Scientist: What is the target?

Colleague: It is Fas apoptotic inhibitory molecule 1 from Sciaridae, possibly just one domain of it. The site is mostly strands and loops, and the binder is an 81-residue helical minibinder. Every structure and binding outcome here comes from computation, and nothing is measured.

Scientist: The target sequence is: MSEELNTDLTLESMDKEPKRDVTAEWRIPIKGKLHKIQFEHGTASGKRVLWINDKEIFRRDWMFKLVGDDTFTLDDIKCVIRVDPLAGFKYKYSLLVDGKSYEQFKENQAKAMKTWETVVNCILYRIALEKSTMNIFVNGRLVDENGEFVDGGTDTTFYEGENTFVLSIRTSGNKREGLIHTLKVNGIDVPELLE

The starting binder is: NIKIQRLARMLELKLDVLGYFVEKGDHRRIKKRLDEIMDSGKSFDRQRELVIAYLKEVEKEFKDENVLILVRQAIKIAAKM

Here is the predicted structure of the unmutated complex.
């Protein structure tokens, strides 16, 4: 009795990346950073494979149970992929993030943040201002920033790579129009990402 | 003391902008309390602690998002001084 049978079966495939047969996919903003969650489910085998941002997190090629929960963490946030049965041997795939539905979590993030998105030198930058703290995140990373006081407001400067970001908050001059938020990246205006 | 002057200048500029979003009575009250802290004769670190503590009470008092943005930014800047 030996395990050598398995090594013979996999030798040819070791030179190629296995194809992903993605069954469900979610994109989650956390502090502005988008996380891609890909899940494969084998409807007969009970297979479960999880990728986060193209990195395989776990793989179970066979499971007796065809449904149930798979728990993981994403930036220290507890997540659950839930497989529920439907009629006709179909399945429902749900993602819970921090105990909330995927849709509710995304909505909460959109309310809590002001977000900008731009591409510079083929690199995507997502900038998020957290309203509760005034902390600024670039691609999910808290950045060190410097504020300068100006007439009518503040210019907040921060850096990522060789790029200079300036977030300006100014009074409009009246209560009705409120404060105006403007982001410049290397001197170029970036419109706010409306959600 | 240069640090005290920087804190006082920041508060002056924030109070000017705050005046667009709060009633004149609230504006006078907030300015008066901040002036009392800055004129207290205490150390910079103590004045900064008191400013932050008071601004956190102001944050609890108001619901207007513009007021909250200004107050939260002032707290963050003071904490970094």
């Amino acid at each position: 009795m030996s395990e050598e049978l398995n090594t013979d079966l996999t030798l040819e495939s070791m030179d190629k990346e296995p194809k992903r047969d993605v069954t469900a996919e979610w994109r989650i903003p956390i502090k502005g950073k988008l996380h891609k969650i890909q899940f494969e489910h084998g409807t007969a085998s009970g297979k479960r494979v999880l990728w986060i941002n193209d990195k395989e997190i776990f793989r179970r090629d066979w499971m007796f149970k065809l449904v149930g929960d798979d728990t993981f963490t994403l930036d220290d946030i507890k997540c659950v992929i839930r497989v529920d049965p439907l009629a006709g041997f179909k399945y429902k795939y749900s993602l819970l993030v921090d105990g909330k539905s995927y849709e509710q979590f995304k909505e909460n993030q959109a309310k809590a943040m002001k977000t900008w998105e731009t591409v510079v030198n083929c690199i995507l930058y997502r900038i998020a201002l957290e309203k509760s703290t005034m902390n600024i995140f670039v691609n999910g990373r808290l950045v060190d920033e410097n504020g300068e006081f100006v007439d009518g407001g503040t210019d907040t400067t921060f850096y990522e790579g060789e790029n200079t970001f300036v977030l300006s908050i100014r009074t409009s001059g009246n209560k009705r129009e409120g404060l105006i938020h403007t982001l410049k990246v290397n001197g170029i205006d970036v419109p706010e990402l409306l959600e | 003391n240069i640090k005290i002057q920087r804190l006082a200048r920041m508060l002056e500029l924030k109070l000017d902008v705050l005046g667009y979003f709060v009633e004149k009575g609230d504006h006078r009250r907030i300015k008066k309390r901040l002036d009392e802290i800055m004129d207290s004769g205490k150390s910079f670190d103590r004045q900064r602690e008191l400013v932050i503590a008071y601004l956190k009470e102001v944050e609890k008092e108001f619901k207007d998002e513009n007021v909250l943005i200004l107050v939260r930014q002032a707290i963050k800047i003071a904490a970094k001084m």

How do they meet?

Colleague: Through the binder's first and fourth helices. On the first, Met10 and Leu13 rest against the target's Phe149, Lys14 hydrogen-bonds to Thr154, and Val17, Tyr20 and Phe21 cover target residues from Gly152 to Leu179. The fourth runs from Asn66, beside the target's Leu179, past Met134, to Lys76 and Lys80, which form salt bridges with Glu145. Every residue we name above 81 belongs to the target.

Scientist: The first step is E23D, in a binder loop. What happens?

Colleague: Predicted binding is essentially unchanged. Aspartate keeps the negative charge on a shorter side chain, and neither residue makes a lasting contact with the target. The starting design remains the running best.

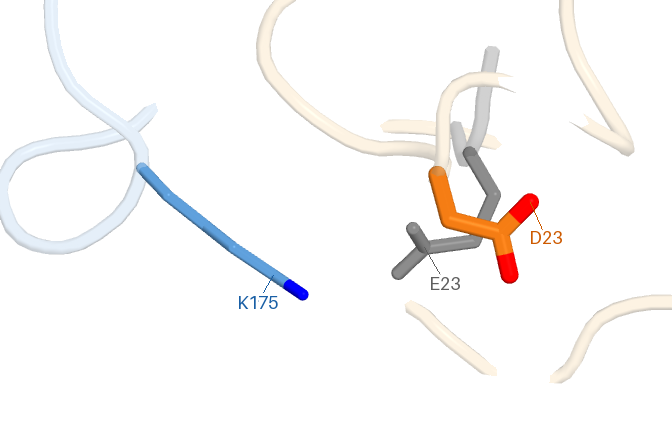
E23D near the target's Lys175, with the old side chain in gray, the new one in orange and target residues in blue. In every panel, a dashed line is a polar contact in that particular model; the text goes by what most predictions agree on, which may be fewer bonds.

Scientist: What about V17I, in the first helix?

Colleague: That substitution is expected to help. Val17 lies against the target's Gly152, and isoleucine keeps that contact while also reaching Thr171, which the binder's Tyr20 stops touching. Glycine has no side chain and leaves room for a neighbor, so a slightly larger nonpolar group plausibly fills the space better. V17I is carried forward into the running best.

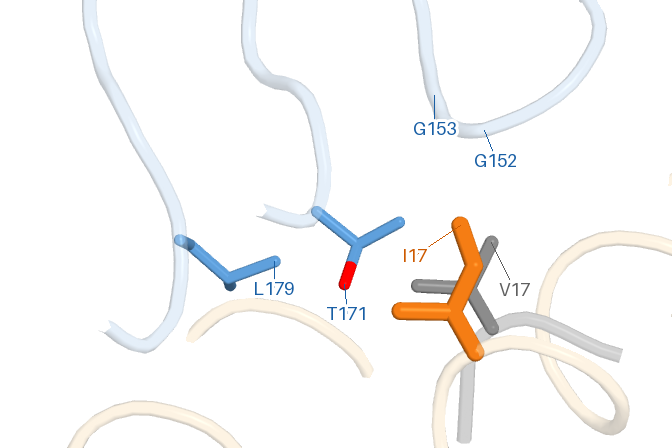
V17I with the target's Gly152, Gly153, Thr171 and Leu179.

Scientist: How does R72Q fare, in the fourth helix?

Colleague: Predicted binding is much weaker. Arg72 hydrogen-bonds to the backbone of the target's Lys131 and leans against Ser132. Glutamine stays against Ser132 and bonds to that residue's backbone instead. It is shorter and uncharged, so the likely inference is that this target loop suits arginine's reach and its charged, hydrogen-donating tip. Arginine stays.

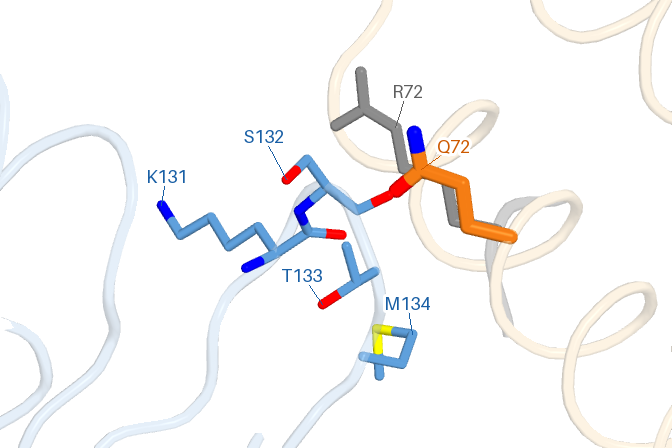
R72Q beside the target's Lys131, Ser132, Thr133 and Met134.

Scientist: And E23D again, now with Ile17 in place?

Colleague: It makes no real difference to predicted binding. As before, neither glutamate nor aspartate holds on to the target from this loop, so the running best keeps Glu23.

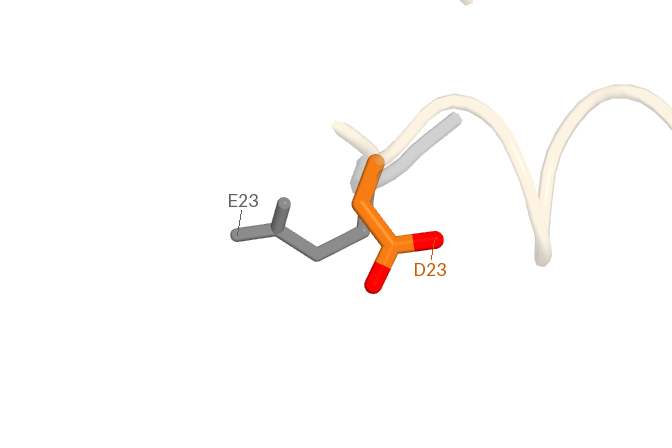
E23D, with no target residue close enough to be drawn.

Scientist: What does Q73S do, in the middle of the fourth helix?

Colleague: Predicted binding stays about level. Gln73 touches the target's Met134 and Thr154, whereas the small serine reaches only Met134. Elsewhere, the binder's Leu13 picks up Val150 and its Arg72 picks up Met134. Those gains may offset the loss, or the Thr154 contact may matter little. The substitution is not kept.

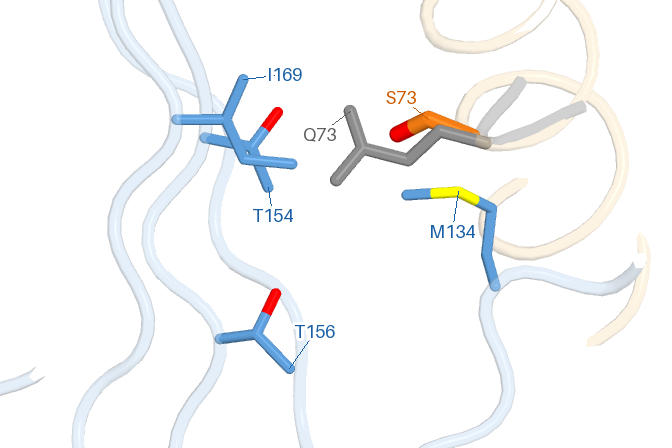
Q73S with the target's Met134, Thr154, Thr156 and Ile169.

Scientist: Back on the first helix, what comes of F21H?

Colleague: It is expected neither to help nor to hurt. Phe21 spreads across the target's Lys175, Gly178 and Leu179, while the smaller, more polar histidine ring meets only Gly178. That suggests the wider nonpolar coverage contributes little at this end of the site. Phe21 remains.

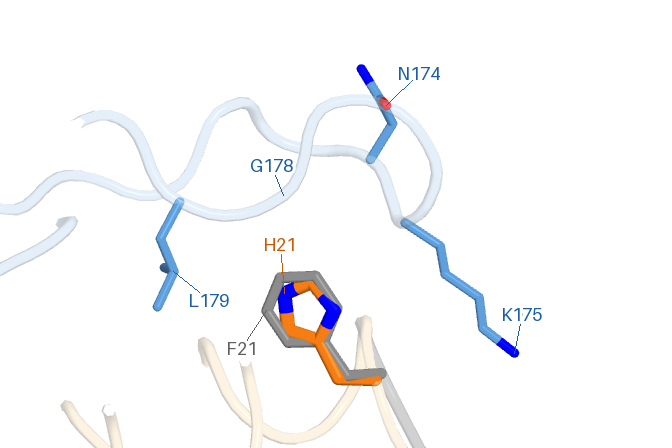
F21H near the target's Asn174, Lys175, Gly178 and Leu179.

Scientist: The next step is R72M. How does it compare with the running best?

Colleague: It is expected to hurt. Methionine gives up arginine's contacts with the target's Lys131 and Ser132 and settles against Thr133 and Met134, while the binder's Arg9 gains a contact with Phe149. Methionine is long, but its side chain cannot donate a hydrogen bond. Both replacements lose the positive charge and the bond to the Lys131 backbone, so one or both probably matter. The contacts don't explain why glutamine costs more. Arg72 is retained.

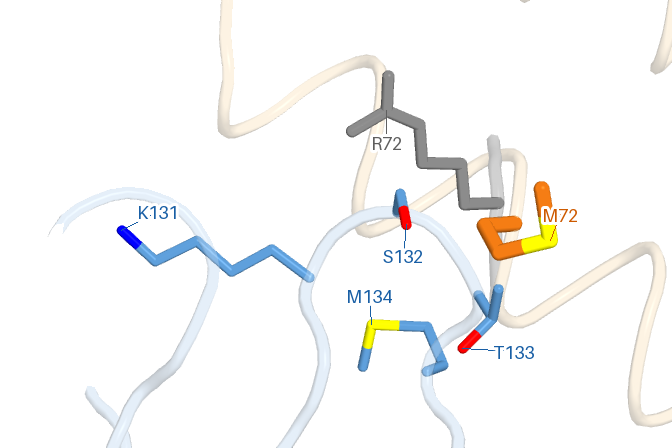
R72M alongside the target's Lys131, Ser132, Thr133 and Met134.

Scientist: What about I17M?

Colleague: Binding is predicted to be much the same. Methionine keeps isoleucine's contact with the target's Gly152 and trades Thr171 for Gly153 and Arg170. The binder's Tyr20 returns to Thr171, and its Glu65 meets Lys131. Both isoleucine and methionine are nonpolar and larger than valine, so this spot seems to reward added bulk without demanding one shape. The running best keeps Ile17.

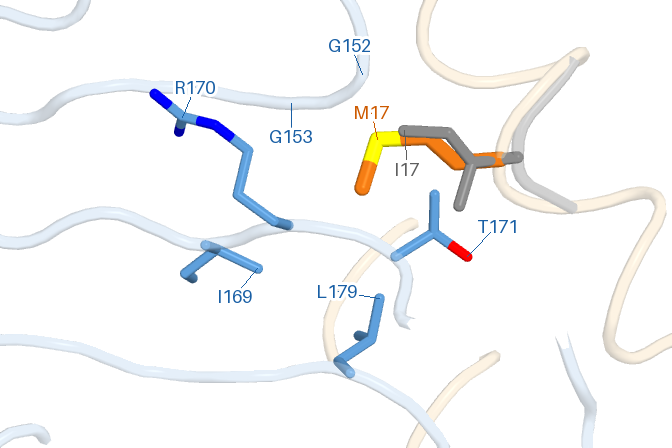
I17M among the target's Gly152, Gly153, Ile169, Arg170, Thr171 and Leu179.

Scientist: And L70P, in the fourth helix?

Colleague: This one gives weaker predicted binding. Leu70 sits against the target's Leu179, which proline only grazes. The binder's Asn66 also stops nestling against Leu179, and its Gln73 loses Thr154, although Tyr20 regains Thr171. Proline lacks the backbone amide hydrogen that a helix uses for bonding, so it may disturb the helix as well as shrinking the nonpolar contact. Leucine stays.

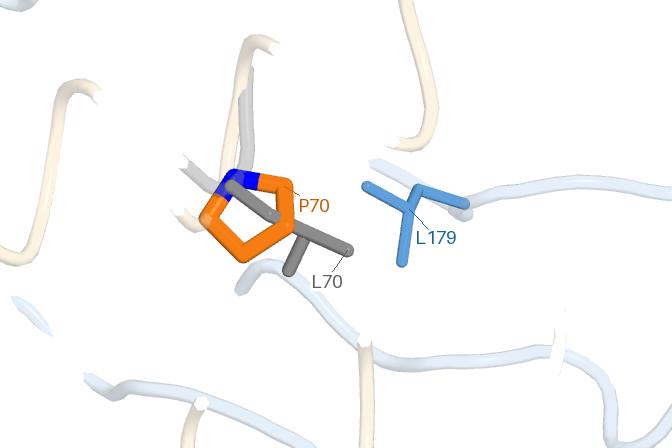
L70P next to the target's Leu179.

Scientist: What is the result of M10F, in the first helix?

Colleague: Predicted binding weakens. Both methionine and phenylalanine lie against the target's Phe149, so the contacts alone don't explain it. Perhaps the flexible methionine molds around that ring in a way that a rigid, bulkier side chain cannot from this position. Met10 is kept.

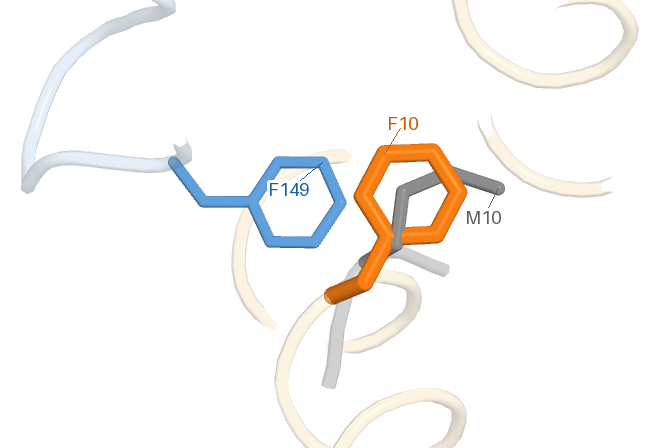
M10F beside the target's Phe149.

Scientist: How about I69Q, in the fourth helix?

Colleague: There is no appreciable change in predicted binding. In the running best, Ile69 touches the target's nonpolar Met134, Ile169 and Leu179. Glutamine keeps Met134 and Leu179, loses Ile169 and adds a hydrogen bond to His181. That looks like an even trade, with a polar tip finding a partner at the edge of a greasy patch. It is not carried forward.

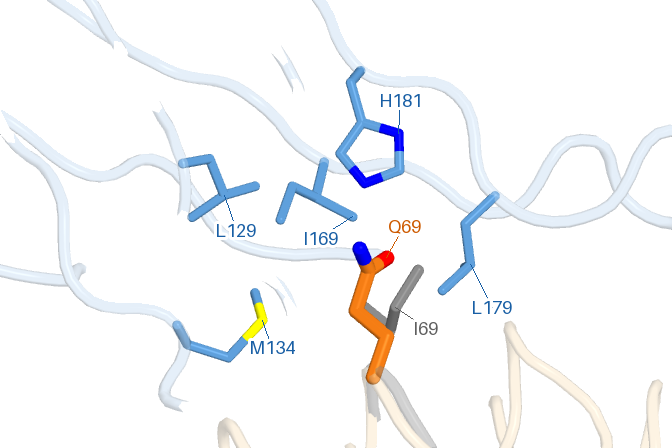
I69Q with the target's Leu129, Met134, Ile169, Leu179 and His181.

Scientist: Further along that helix, what does K76R do?

Colleague: It is expected to hurt, despite preserving the charge. Lys76 lies against the target's Met134, hydrogen-bonds to its backbone and to Asn135, and forms a salt bridge with Glu145. Arginine keeps most of this, but its backbone bond moves to Thr133. The binder's Arg9 and Leu13 also gain contacts with Phe149 and Val150. Possibly lysine's compact tip fits among these partners better than arginine's broad, flat one. The running best keeps Lys76.

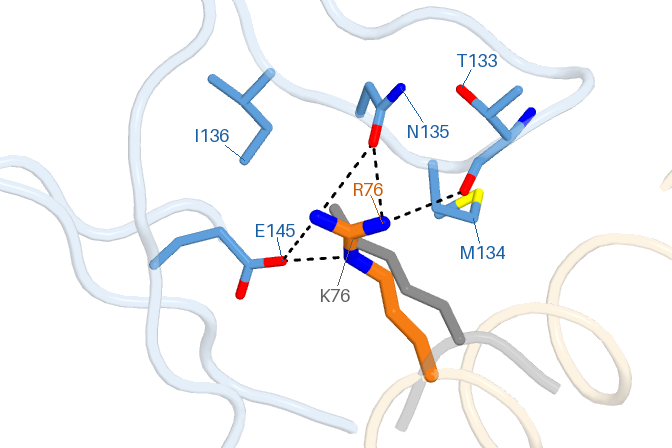
K76R among the target's Thr133, Met134, Asn135, Ile136 and Glu145.

Scientist: And K80A, near the binder's C-terminus?

Colleague: Predicted binding holds steady. Lys80 forms salt bridges with the target's Asp144 and Glu145 and a hydrogen bond to the Glu145 backbone, while alanine has no lasting contact. Salt bridges at a helix end are often exposed to water, which competes for the charges, and that may be why losing them costs so little. Lys80 stays, since nothing is gained.

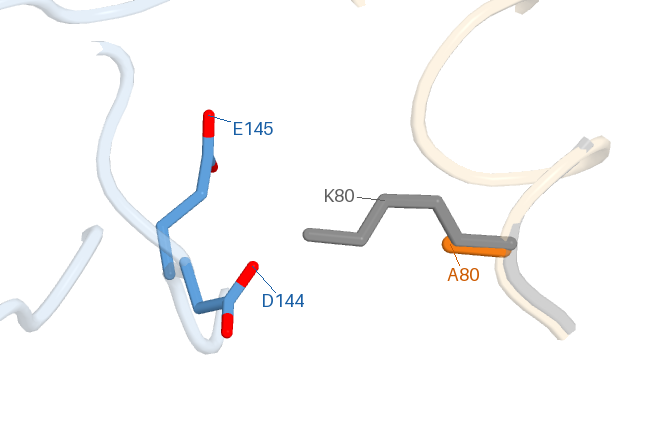
K80A near the target's Asp144 and Glu145.

Scientist: What happens with K14F, in the first helix?

Colleague: Predicted binding is stronger. Lys14 hydrogen-bonds to the target's Thr154, and phenylalanine gives that up to lie against Phe149. Its neighbors engage more too: the binder's Leu13 reaches Val150, and Ile17 reaches Phe149 and Gly153. The inference is that a nonpolar cluster around the target's ring is worth more than lysine's hydrogen bond. Placement evidently matters, given how phenylalanine fares at position 10. K14F joins V17I in the running best.

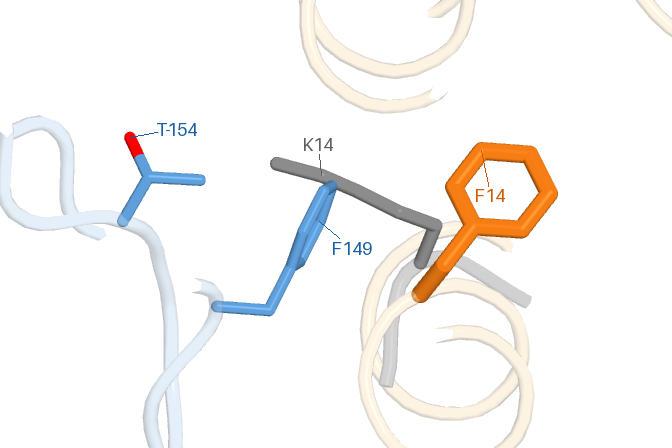
K14F with the target's Phe149 and Thr154.

Scientist: On that background, how does Q73E fare?

Colleague: The prediction for binding hardly moves. Gln73 now touches the target's Met134, Phe149 and Thr154, and hydrogen-bonds to Thr154 and Thr156. Glutamate, similar in shape but negatively charged, keeps all of that except the Thr156 bond. It also gains Ile169, which the binder's Ile69 loses. Together with the serine result, this suggests a tolerant position. Gln73 remains.

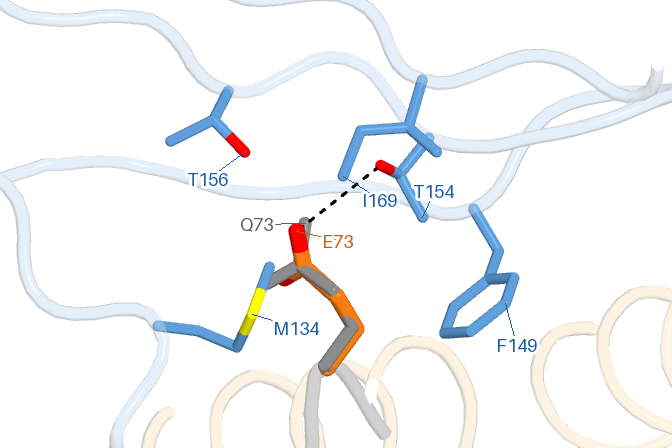
Q73E among the target's Met134, Phe149, Thr154, Thr156 and Ile169.

Scientist: What about K80F?

Colleague: No clear change in binding is expected. Phenylalanine loses lysine's links to the target's Asp144 and Glu145 and finds no stable partner, and the binder's Ile69 slips away from Ile169. As with alanine, those salt bridges appear dispensable, and a ring offers little beside an acidic loop. The substitution is not adopted.

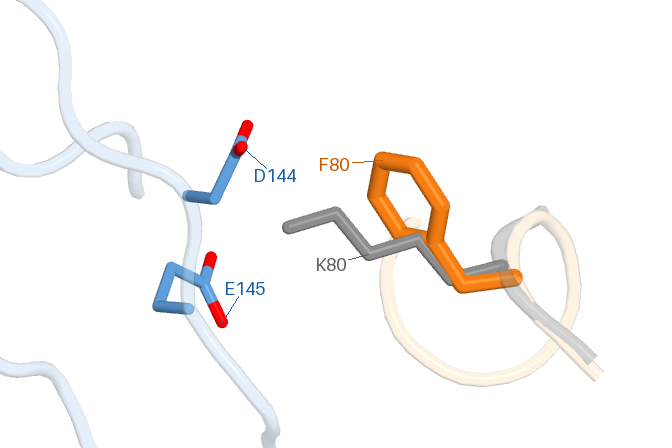
K80F near the target's Asp144 and Glu145.

Scientist: And L70M?

Colleague: Predicted binding is about equal to that of the running best. Methionine keeps leucine's contact with the target's Leu179 and extends to Ile169. Unlike proline, both are comfortable in a helix and long enough to meet Leu179 fully, which may be all this position needs. Leu70 stays.

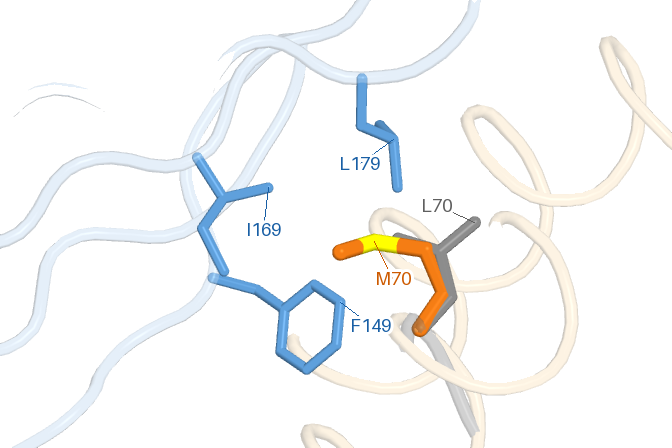
L70M with the target's Phe149, Ile169 and Leu179.

Scientist: Which design comes out best overall?

Colleague: The one carrying V17I and K14F. Its predicted binding is much stronger than the starting design's, and its interface is modelled with confidence. Its sequence is: NIKIQRLARMLELFLDILGYFVEKGDHRRIKKRLDEIMDSGKSFDRQRELVIAYLKEVEKEFKDENVLILVRQAIKIAAKM

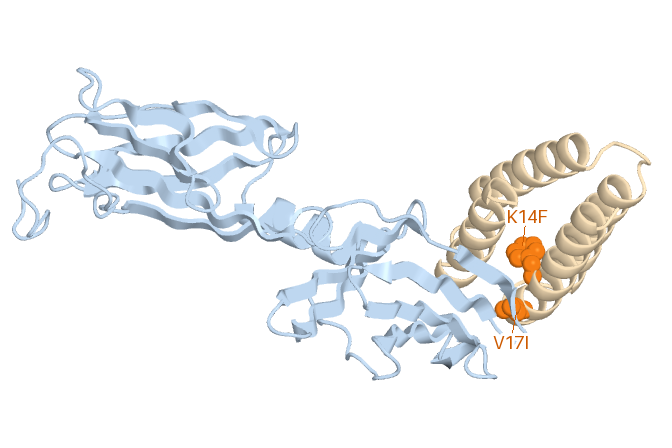
The final complex, with the target in pale blue, the binder in pale orange and the side chains that differ from the start as orange spheres.

Scientist: So what does this target want from a binder?

Colleague: The predictions favor nonpolar cover around the target's Phe149, supplied here by the binder's Met10, Leu13, Phe14, Ile17, Ala74 and Ile77. They favor flexible methionine at 10, an aromatic ring at 14, and a nonpolar side chain larger than valine at 17, over the target's Gly152 and Gly153. Position 70 suits leucine or methionine against Leu179.

On the polar side, they favor Arg72 bonding to the backbone of the target's Lys131 loop, and Lys76 between the Met134 backbone and Glu145. Binder positions 21, 23, 69, 73 and 80 tolerate the substitutions tried, even where contacts disappear. The changes to avoid are phenylalanine at 10, proline at 70, arginine at 76, and methionine or especially glutamine in place of Arg72.